Designing an antibody against dTDP-4-dehydrorhamnose 3,5-epimerase

The surface this antibody covers is a long loop, rich in aspartate and proline, and the strands beside it. It belongs to dTDP-4-dehydrorhamnose 3,5-epimerase from Actinomycetes.

Target sequence: MPFPAHGSSPTQHADARGVFFEWFTDREFTGLAGHRFDLRQANCSVSGAGVLRGLHFAQLPPGQAKYVTCVSGSVFDVVVDIRVGSPTYGRWDAVLLDARDRRSVYLAAGLAHGFVALQDDSTVMYLCSAEYDPQREHTISATDPAIGIDWPDDHPLVVSERDRDAPTLAEVRAAGLLPAWDQT

Starting Fv: VH: QVQLVQSGAEVKKPGSSVKVSCKASGGTSSINTTSWVRQAPGQGLEWMGWIISKVGLTNYAQKFQGRVIITADESSNTAYMELNSLKSEDTAVYYCAKGLHYTARTGSGRELKFKIIWGQGTMVTVSS VL: DIVLTQTPLSLPVSLGDQASISCRSSQSLDNKVFGSFLHWYLQKPGQSPKLLIYKTSNRTSGVPDRFSGSGSGTDFTLKISRVEAEDLGVYFCSQSGLFFAKTFGAGTKLELK

In silico complex, binder last:
């Protein structure tokens, strides 16, 4: 990924009872990110196939970093660079998160996040570096043509009213809500 | 105006393989999600499989499992379907197809809309 | 595996007639949250299939309002209120869950009597 998002895959221990794995450890995260994850909240969502959630971000400061995994089912997980002045501003990338490979993705603060559930009962769990603040949580249209996310499917997706009605990236930028890219 | 342009017709012998290409052109849409459907002469439509190329995920119809390989090249915006161990009953027109989502304003709100873009089809004839 | 059964397989009509095509699924296609993923295609000779109706009743852009789709559970219907010459061809129903195998009906040929 050409911006500050990092994937990881855990060691999985299978036996006749099922599978055990450590999807987050302080040591592995610190080695990957160069800092400790400041855990403030953990969220879980369960989505039916074809549900699209996003794009969501938290306004800086402080923003919100996320450590995301899929514990059941599978999702097409998308990250968008929304930092004004970034060389990758407005670009997106994707990773498959599923209950087979059990990958996780770390998103630094200043990125927007969304996903499409690829199976019924797709269960996404994620750690957050800040508690939910409704005055600082914002939505960007997942279908904004300037971002150009090519969401996977060949039939209609299901979105919430809020996500459907979300402003474009340009509109959110004009409102002064996007983070600035810092190259100091 | 996204278009899907497929490779030309092919005549093949039983036991050989065929690889059909499907290039997305026009507009800004990528080849990320592509489905493949075939139609034997005078017959109905038969789904073969799909790919989500961005994440390397494929799914094949059980009938074709082990004989079909669907791939994509993101740099050329082209998807491919390879069918191995051809039989005479594999004589068909092979189509690629891609879904497209977009937002349209309706009244005072917005609505998520959907359409499907089809390639022109590729005739593959399997005969001795 | 979901099987879609279309009736009739051939539907002779005169121009201006009302036409009705049935599609029955071997399993319920209902989804309380998302609706039924049952779609209708028209294929004219020598052409690629064209999506007419998606998710039971939603017309694709450019499809005239003489086409309507309805149904739930296992039983779905496509209606054409007044058949025009451009409507002739083969109609397929299709079902899909996201990223599950798709299924097509055998088709209904709408043709002049």
């Amino acid at each position: 990924m050409p911006f500050p998002a990092h994937g990881s895959s855990p060691t999985q221990h299978a036996d006749a009872r099922g599978v055990f794995f450590e999807w987050f450890t302080d040591r592995e995260f610190t080695g990957l990110a160069g800092h400790r994850f400041d855990l403030r909240q953990a969220n879980c969502s369960v989505s039916g196939a074809g549900v699209l959630r996003g794009l969501h971000f938290a306004q800086l400061p402080p923003g919100q970093a996320k450590y995301v995994t899929c514990v059941s089912g599978s999702v097409f997980d998308v990250v968008v660079d929304i930092r004004v002045g970034s060389p990758t501003y407005g670009r997106w990338d994707a990773v498959l998160l599923d209950a087979r490979d059990r990958r996780s993705v770390y998103l630094a603060a200043g990125l927007a996040h969304g996903f499409v559930a690829l199976q019924d009962d797709s269960t996404v769990m994620y750690l957050c570096s800040a508690e939910y603040d409704p005055q600082r949580e914002h939505t960007i249209s997942a279908t904004d043509p300037a971002i150009g996310i090519d969401w996977p499917d060949d039939h209609p997706l299901v979105v919430s009213e809020r996500d459907r009605d979300a402003p474009t990236l340009a509109e959110v930028r004009a409102a002064g809500l996007l983070p600035a890219w810092d190259q100091t | 105006q996204v278009q899907l342009v497929q490779s030309g017709a092919e005549v093949k012998k039983p036991g050989s393989s065929v690889k059909v290409s499907c290039k997305a052109s026009g507009g800004t849409s990528s080849i990320n999600t592509t489905s493949w459907v075939r139609q034997a002469p005078g017959q109905g439509l038969e789904w073969m499989g799909w790919i989500i190329s961005k994440v390397g995920l494929t799914n094949y119809a059980q009938k074709f499992q082990g004989r079909v390989i669907i791939t994509a090249d993101e740099s050329s915006n082209t998807a491919y379907m390879e069918l191995n161990s051809l039989k005479s009953e594999d004589t068909a027109v092979y189509y690629c197809a891609k879904g497209l989502h977009y937002t349209a304003r309706t009244g005072s709100g917005r609505e998520l809309k959907f359409k499907i873009i089809w390639g022109q089809g590729t005739m593959v004839t399997v005969s001795s | 595996d979901i099987v879609l059964t279309q009736t009739p397989l051939s539907l002779p009509v005169s121009l201006g007639d009302q036409a009705s095509i049935s599609c029955r699924s071997s399993q319920s296609l209902d989804n309380k949250v998302f609706g039924s993923f049952l779609h209708w295609y028209l294929q004219k000779p020598g052409q690629s299939p064209k999506l007419l109706i998606y998710k039971t009743s939603n017309r694709t852009s450019g499809v005239p309002d003489r086409f309507s789709g309805s149904g739930s559970g296992t039983d779905f219907t496509l209606k054409i209120s007044r058949v025009e010459a451009e409507d002739l061809g083969v109609y397929f129903c299709s079902q899909s869950g996201l990223f599950f195998a798709k299924t097509f009906g055998a088709g209904t040929k709408l043709e002049l009597k």

Every structure here is computed, as is every verdict on whether binding rises, falls or holds; nothing is measured. Numbering runs sequentially along each chain. Antibody residues are marked VH or VL, and unmarked residues are the target's. Each round is compared with the reference, the best design so far.

Round 1. VH F114, in CDR-H3, rests against D154, H155 and P156. How does VH F114Y affect the bound state? Prediction: it is stabilised, and this design becomes the reference. Tyrosine stays against H155 and P156 and adds hydrogen bonds to the backbone of D153 and H155. The hydroxyl probably supplies polar anchoring without sacrificing the ring's fit.

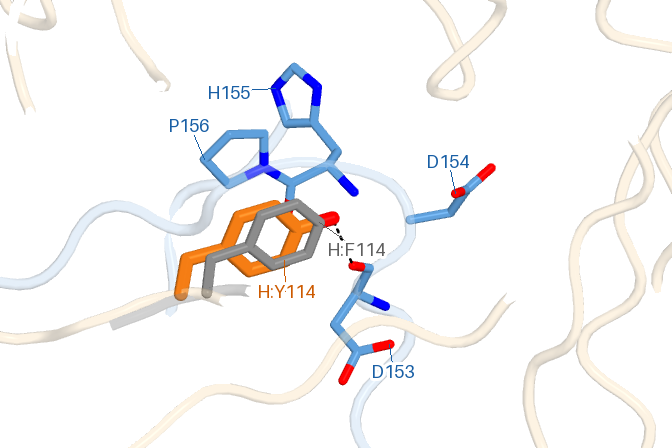
VH F114Y beside target D153 to P156, with the old side chain gray, the new one orange and target residues blue. Here and below, any dashes link polar atoms that lie close in one sampled model; only those that persist from model to model count as bonds in the text.

Round 2. VH Y102 in CDR-H3 grazes T143, while framework VL Y54 and CDR-L2's VL K55 both meet P156. With VH Y102S and VL Y54R/K55H, is binding expected to drop? Prediction: yes, sharply. All three keep similar contacts, though VH S35 loses a hydrogen bond to D154. Removing an aromatic ring from beside the proline may hurt, but the substitutions cannot be judged separately.

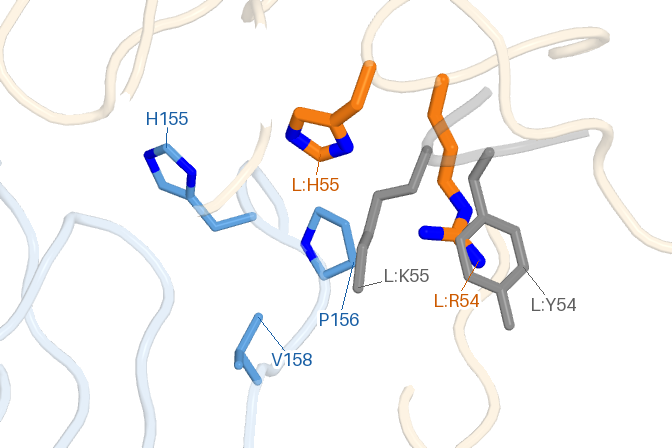
VL Y54R/K55H near target H155, P156 and V158.

Round 3. VH L112, in CDR-H3, nestles against L157 and V159. Does VH L112I improve or worsen binding? Prediction: it worsens it greatly. Isoleucine keeps V159 but trades L157 for T143, and VH H101 slips off P156. Since the two side chains are the same size, shape is the likely issue.

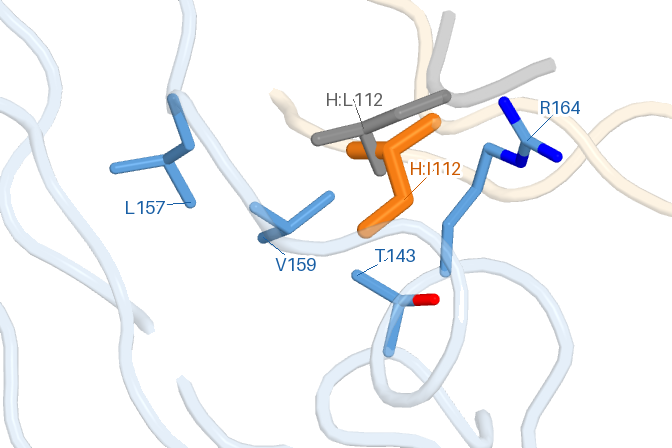
VH L112I among target T143, L157, V159 and R164.

Round 4. VH N32 in CDR-H1 hydrogen-bonds to D150, VH L57 in CDR-H2 touches L96, and VH Y114 grips the loop around H155. What does VH N32L/L57G/Y114Q do to the bound state? Prediction: it is strongly destabilised. Leucine retains only a backbone bond to D150, glycine leaves L96, and glutamine, still beside P156, bonds to the L157 backbone instead of D153 and H155. Any of these losses could contribute.

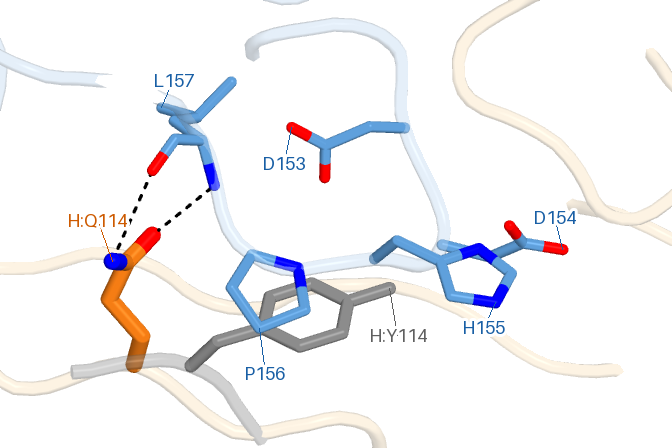
VH Y114Q alongside target D153 to L157.

Round 5. VH T33 in CDR-H1 touches P152, VH R110 in CDR-H3 lies against R164 and D165, and VL F34 in CDR-L1 covers G48, V51 and V158. Would VH T33S/R110K with VL F34A weaken binding? Prediction: no, it strengthens, and all three carry forward into the new reference. Serine still meets P152, lysine keeps only the backbone hydrogen bond to R164, and alanine makes no lasting contact. The contacts do not explain the gain, and no single substitution can claim it.

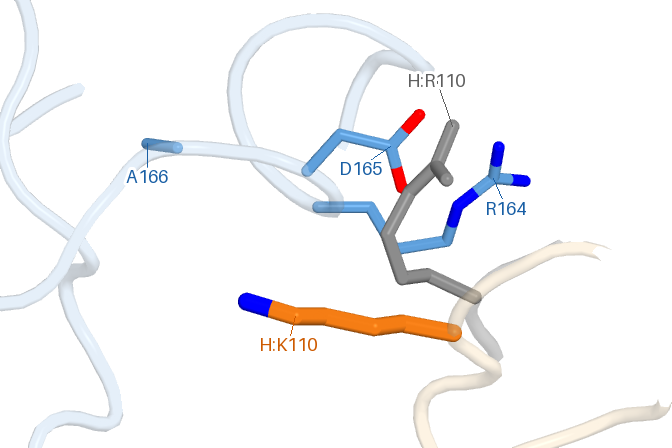
VH R110K near target R164, D165 and A166.

Round 6. VL F99, in CDR-L3, lies across S74, L118 and Q119 and shares a backbone hydrogen bond with L118. Does VL F99L help or harm binding? Prediction: it harms it. Leucine reaches L118 and Q119 but loses S74 and the bond. The broad ring probably fills this patch better.

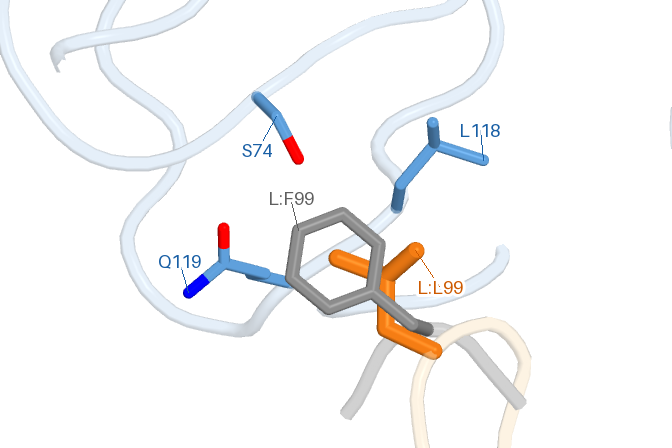
VL F99L facing target S74, L118 and Q119.

Round 7. Next door, VL L98 touches Q119. How does the bound state respond to VL L98F? Prediction: it is essentially unaltered, so the reference stays. Phenylalanine meets the same glutamine, suggesting that the extra bulk finds little to do.

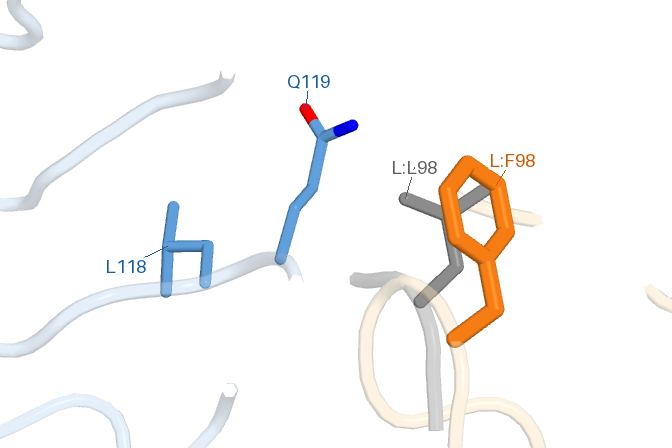
VL L98F near target L118 and Q119.

Round 8. VL V33, in CDR-L1, has no persistent target contact. Suppose we introduce VL V33S: should binding fall? Prediction: no, it stays about level, and valine is kept. Serine only brushes G48, V51 and V158, as befits a position on the fringe.

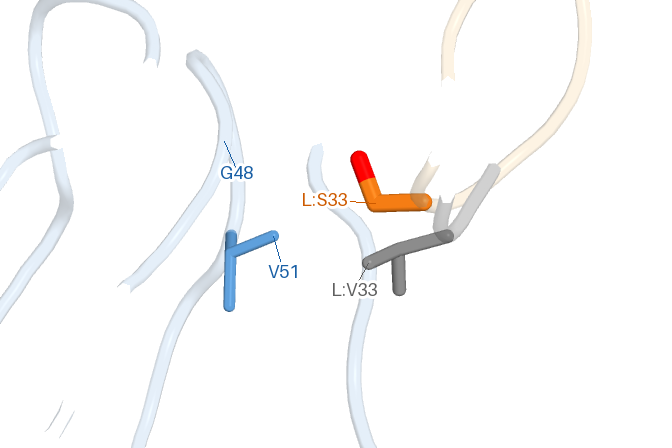
VL V33S near target G48 and V51.

Round 9. VL S96, in CDR-L3, touches and hydrogen-bonds to H155. Is binding better or worse with VL S96T? Prediction: neither, and the reference stands. Threonine remains against H155 without the bond, which therefore seems dispensable. VL F99 also loses its S74 contact and L118 bond, so those losses alone may not explain round 6.

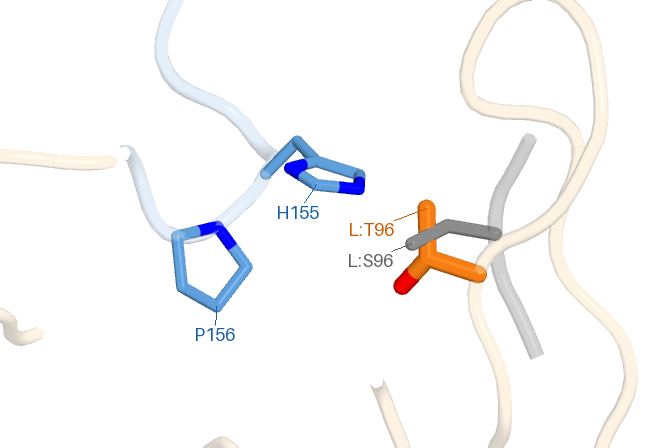
VL S96T beside target H155 and P156.

Round 10. VH S29 in CDR-H1 skims D150, VH Y114 holds D153, H155 and P156, and VL F37 in CDR-L1 spans H155, P156 and V158. What is the impact of VH S29A/Y114K with VL F37M on the bound state? Prediction: it is destabilised. Alanine loses contact, lysine keeps only the bond to the D153 backbone, and methionine misses V158. Losing both rings around H155 and P156 is a plausible cause, though neither is tested alone.

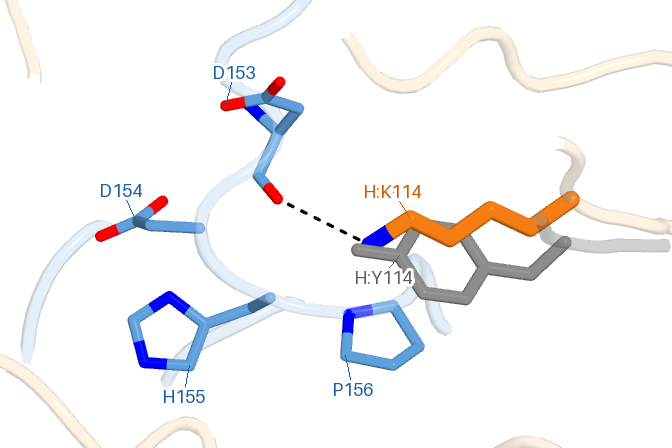
VH Y114K against target D153 to P156.

Round 11. VH G99, in CDR-H3, sits just within reach of D153 and D154. Is VH G99N expected to lower binding? Prediction: yes, by a lot. Asparagine makes only glancing contact with D150, D153 and D154, while VH Y114 loses its bond to D153. There may be no room for a side chain, or the loop may need glycine's backbone freedom.

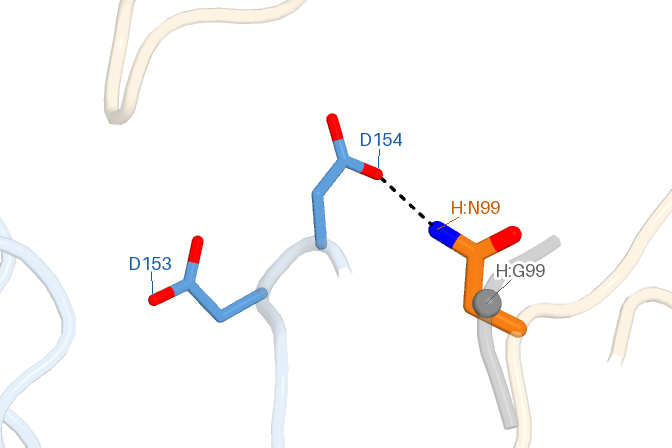
VH G99N near target D153 and D154.

Round 12. VH S30 in CDR-H1 bonds to D150 through backbone and side chain, VH Y114 holds the D153 to P156 stretch, and VL A34 stands clear. Does VH S30T/Y114S with VL A34I improve or worsen binding? Prediction: it worsens it. Threonine keeps the side-chain bond and isoleucine reaches G48 and V158, but serine touches only P156, and VH H101 loses bonds to D153 and L157. The missing tyrosine is again a suspect, with the same caveat.

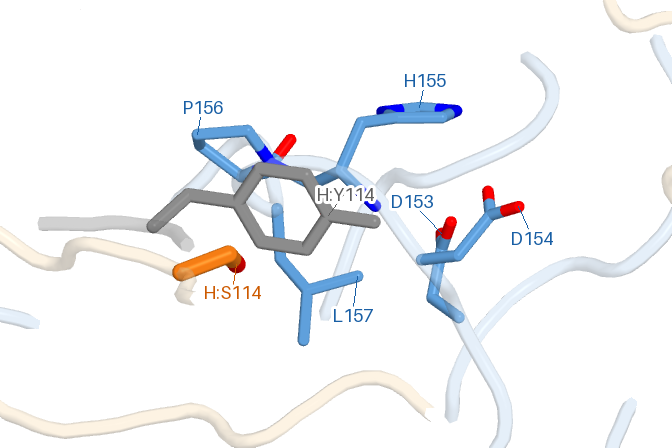
VH Y114S alongside target D153 to L157.

Round 13. In the current reference, VH L112 leans on V159. How does VH L112A affect the bound state? Prediction: it is greatly destabilised. Alanine leaves V159 and only grazes R164, and VH K110 loses its bond to that arginine. Together with round 3, this suggests that both leucine's reach and its shape matter.

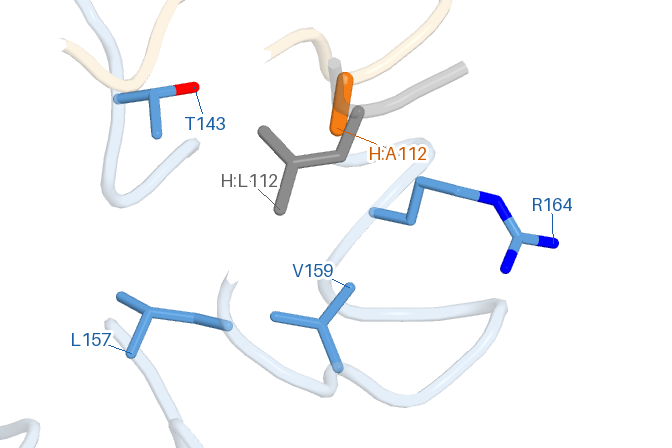
VH L112A among target T143, L157, V159 and R164.

Round 14. Back to VL S96, hydrogen-bonded to H155: would binding drop with VL S96K? Prediction: yes, it drops. Lysine touches D154 and H155 but forms no salt bridge, and VH Y114 loses its bond to D153. Threonine gives up the H155 bond harmlessly, so lysine's length or charge is the likelier problem.

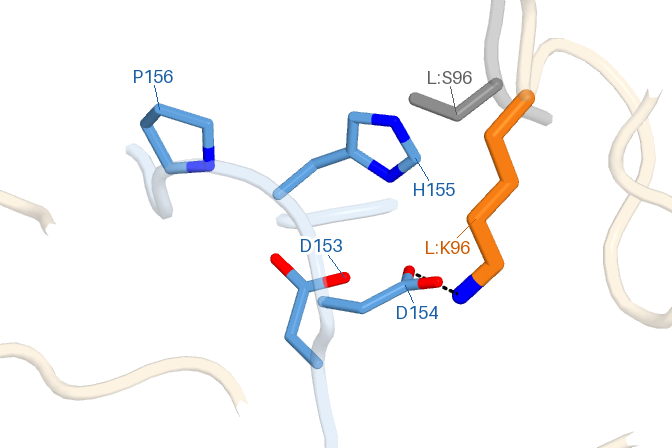
VL S96K beside target D153 to P156.

Round 15. VH V55, in CDR-H2, sits among F76, A94, V95 and L96. Does VH V55Y help or harm binding? Prediction: it harms it. Tyrosine gains hydrogen bonds to the A94 and V95 backbone but gives up F76 and L96, and VH K54 also leaves F76. The new bonds apparently cannot repay the lost hydrophobic fit.

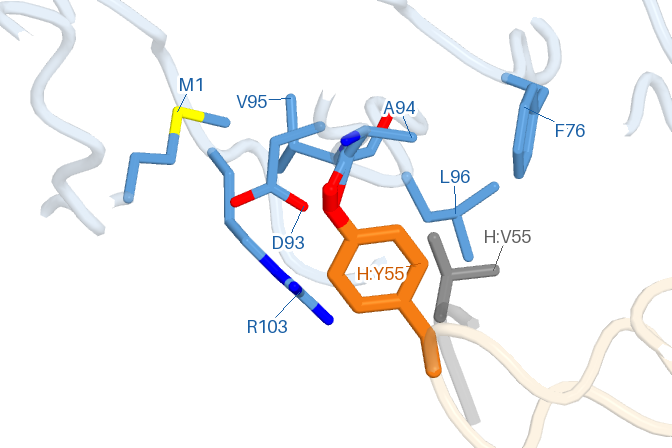
VH V55Y near target F76 and D93 to L96.

The best design is the one from round 5, carrying VH T33S/R110K/F114Y and VL F34A. It is predicted to bind far better than the start, with a confidently modelled interface.

Final Fv: VH: QVQLVQSGAEVKKPGSSVKVSCKASGGTSSINSTSWVRQAPGQGLEWMGWIISKVGLTNYAQKFQGRVIITADESSNTAYMELNSLKSEDTAVYYCAKGLHYTARTGSGKELKYKIIWGQGTMVTVSS VL: DIVLTQTPLSLPVSLGDQASISCRSSQSLDNKVAGSFLHWYLQKPGQSPKLLIYKTSNRTSGVPDRFSGSGSGTDFTLKISRVEAEDLGVYFCSQSGLFFAKTFGAGTKLELK

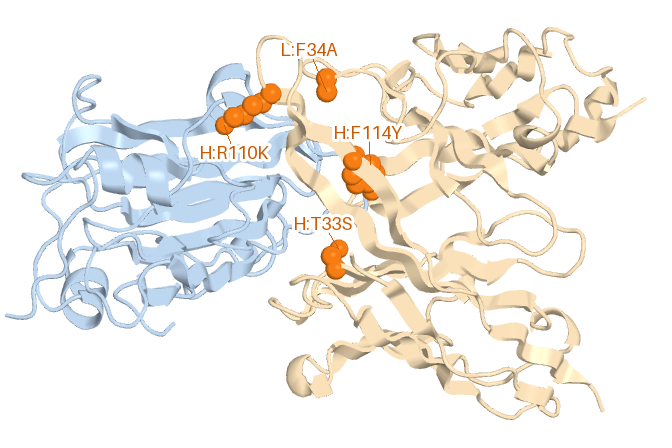
The final complex, with the target pale blue, the antibody pale orange and side chains that differ from the start as orange spheres.

What does this target want? The modelled interface centres on the loop from D150 to V159. There the predictions favor tyrosine at VH 114, offering a ring and backbone hydrogen bonds, along with leucine at VH 112, glycine at VH 99 and a small residue at VL 96. On the neighbouring strands they favor compact valine at VH 55 and phenylalanine at VL 99.

The best model also pairs VH K54 with D93 and VH K98 with D150, and bonds VH H101 to D153, though these positions are never varied. VL Y54 and VL F37 flank P156 and look worth keeping, on evidence from combined substitutions only. VL 33 and VL 98 tolerate the changes tried.

The predictions argue against shortening or rebranching VH L112, crowding the acidic loop at VH 99 or VL 96, and trading a snug hydrophobic contact at VH 55 for extra hydrogen bonds.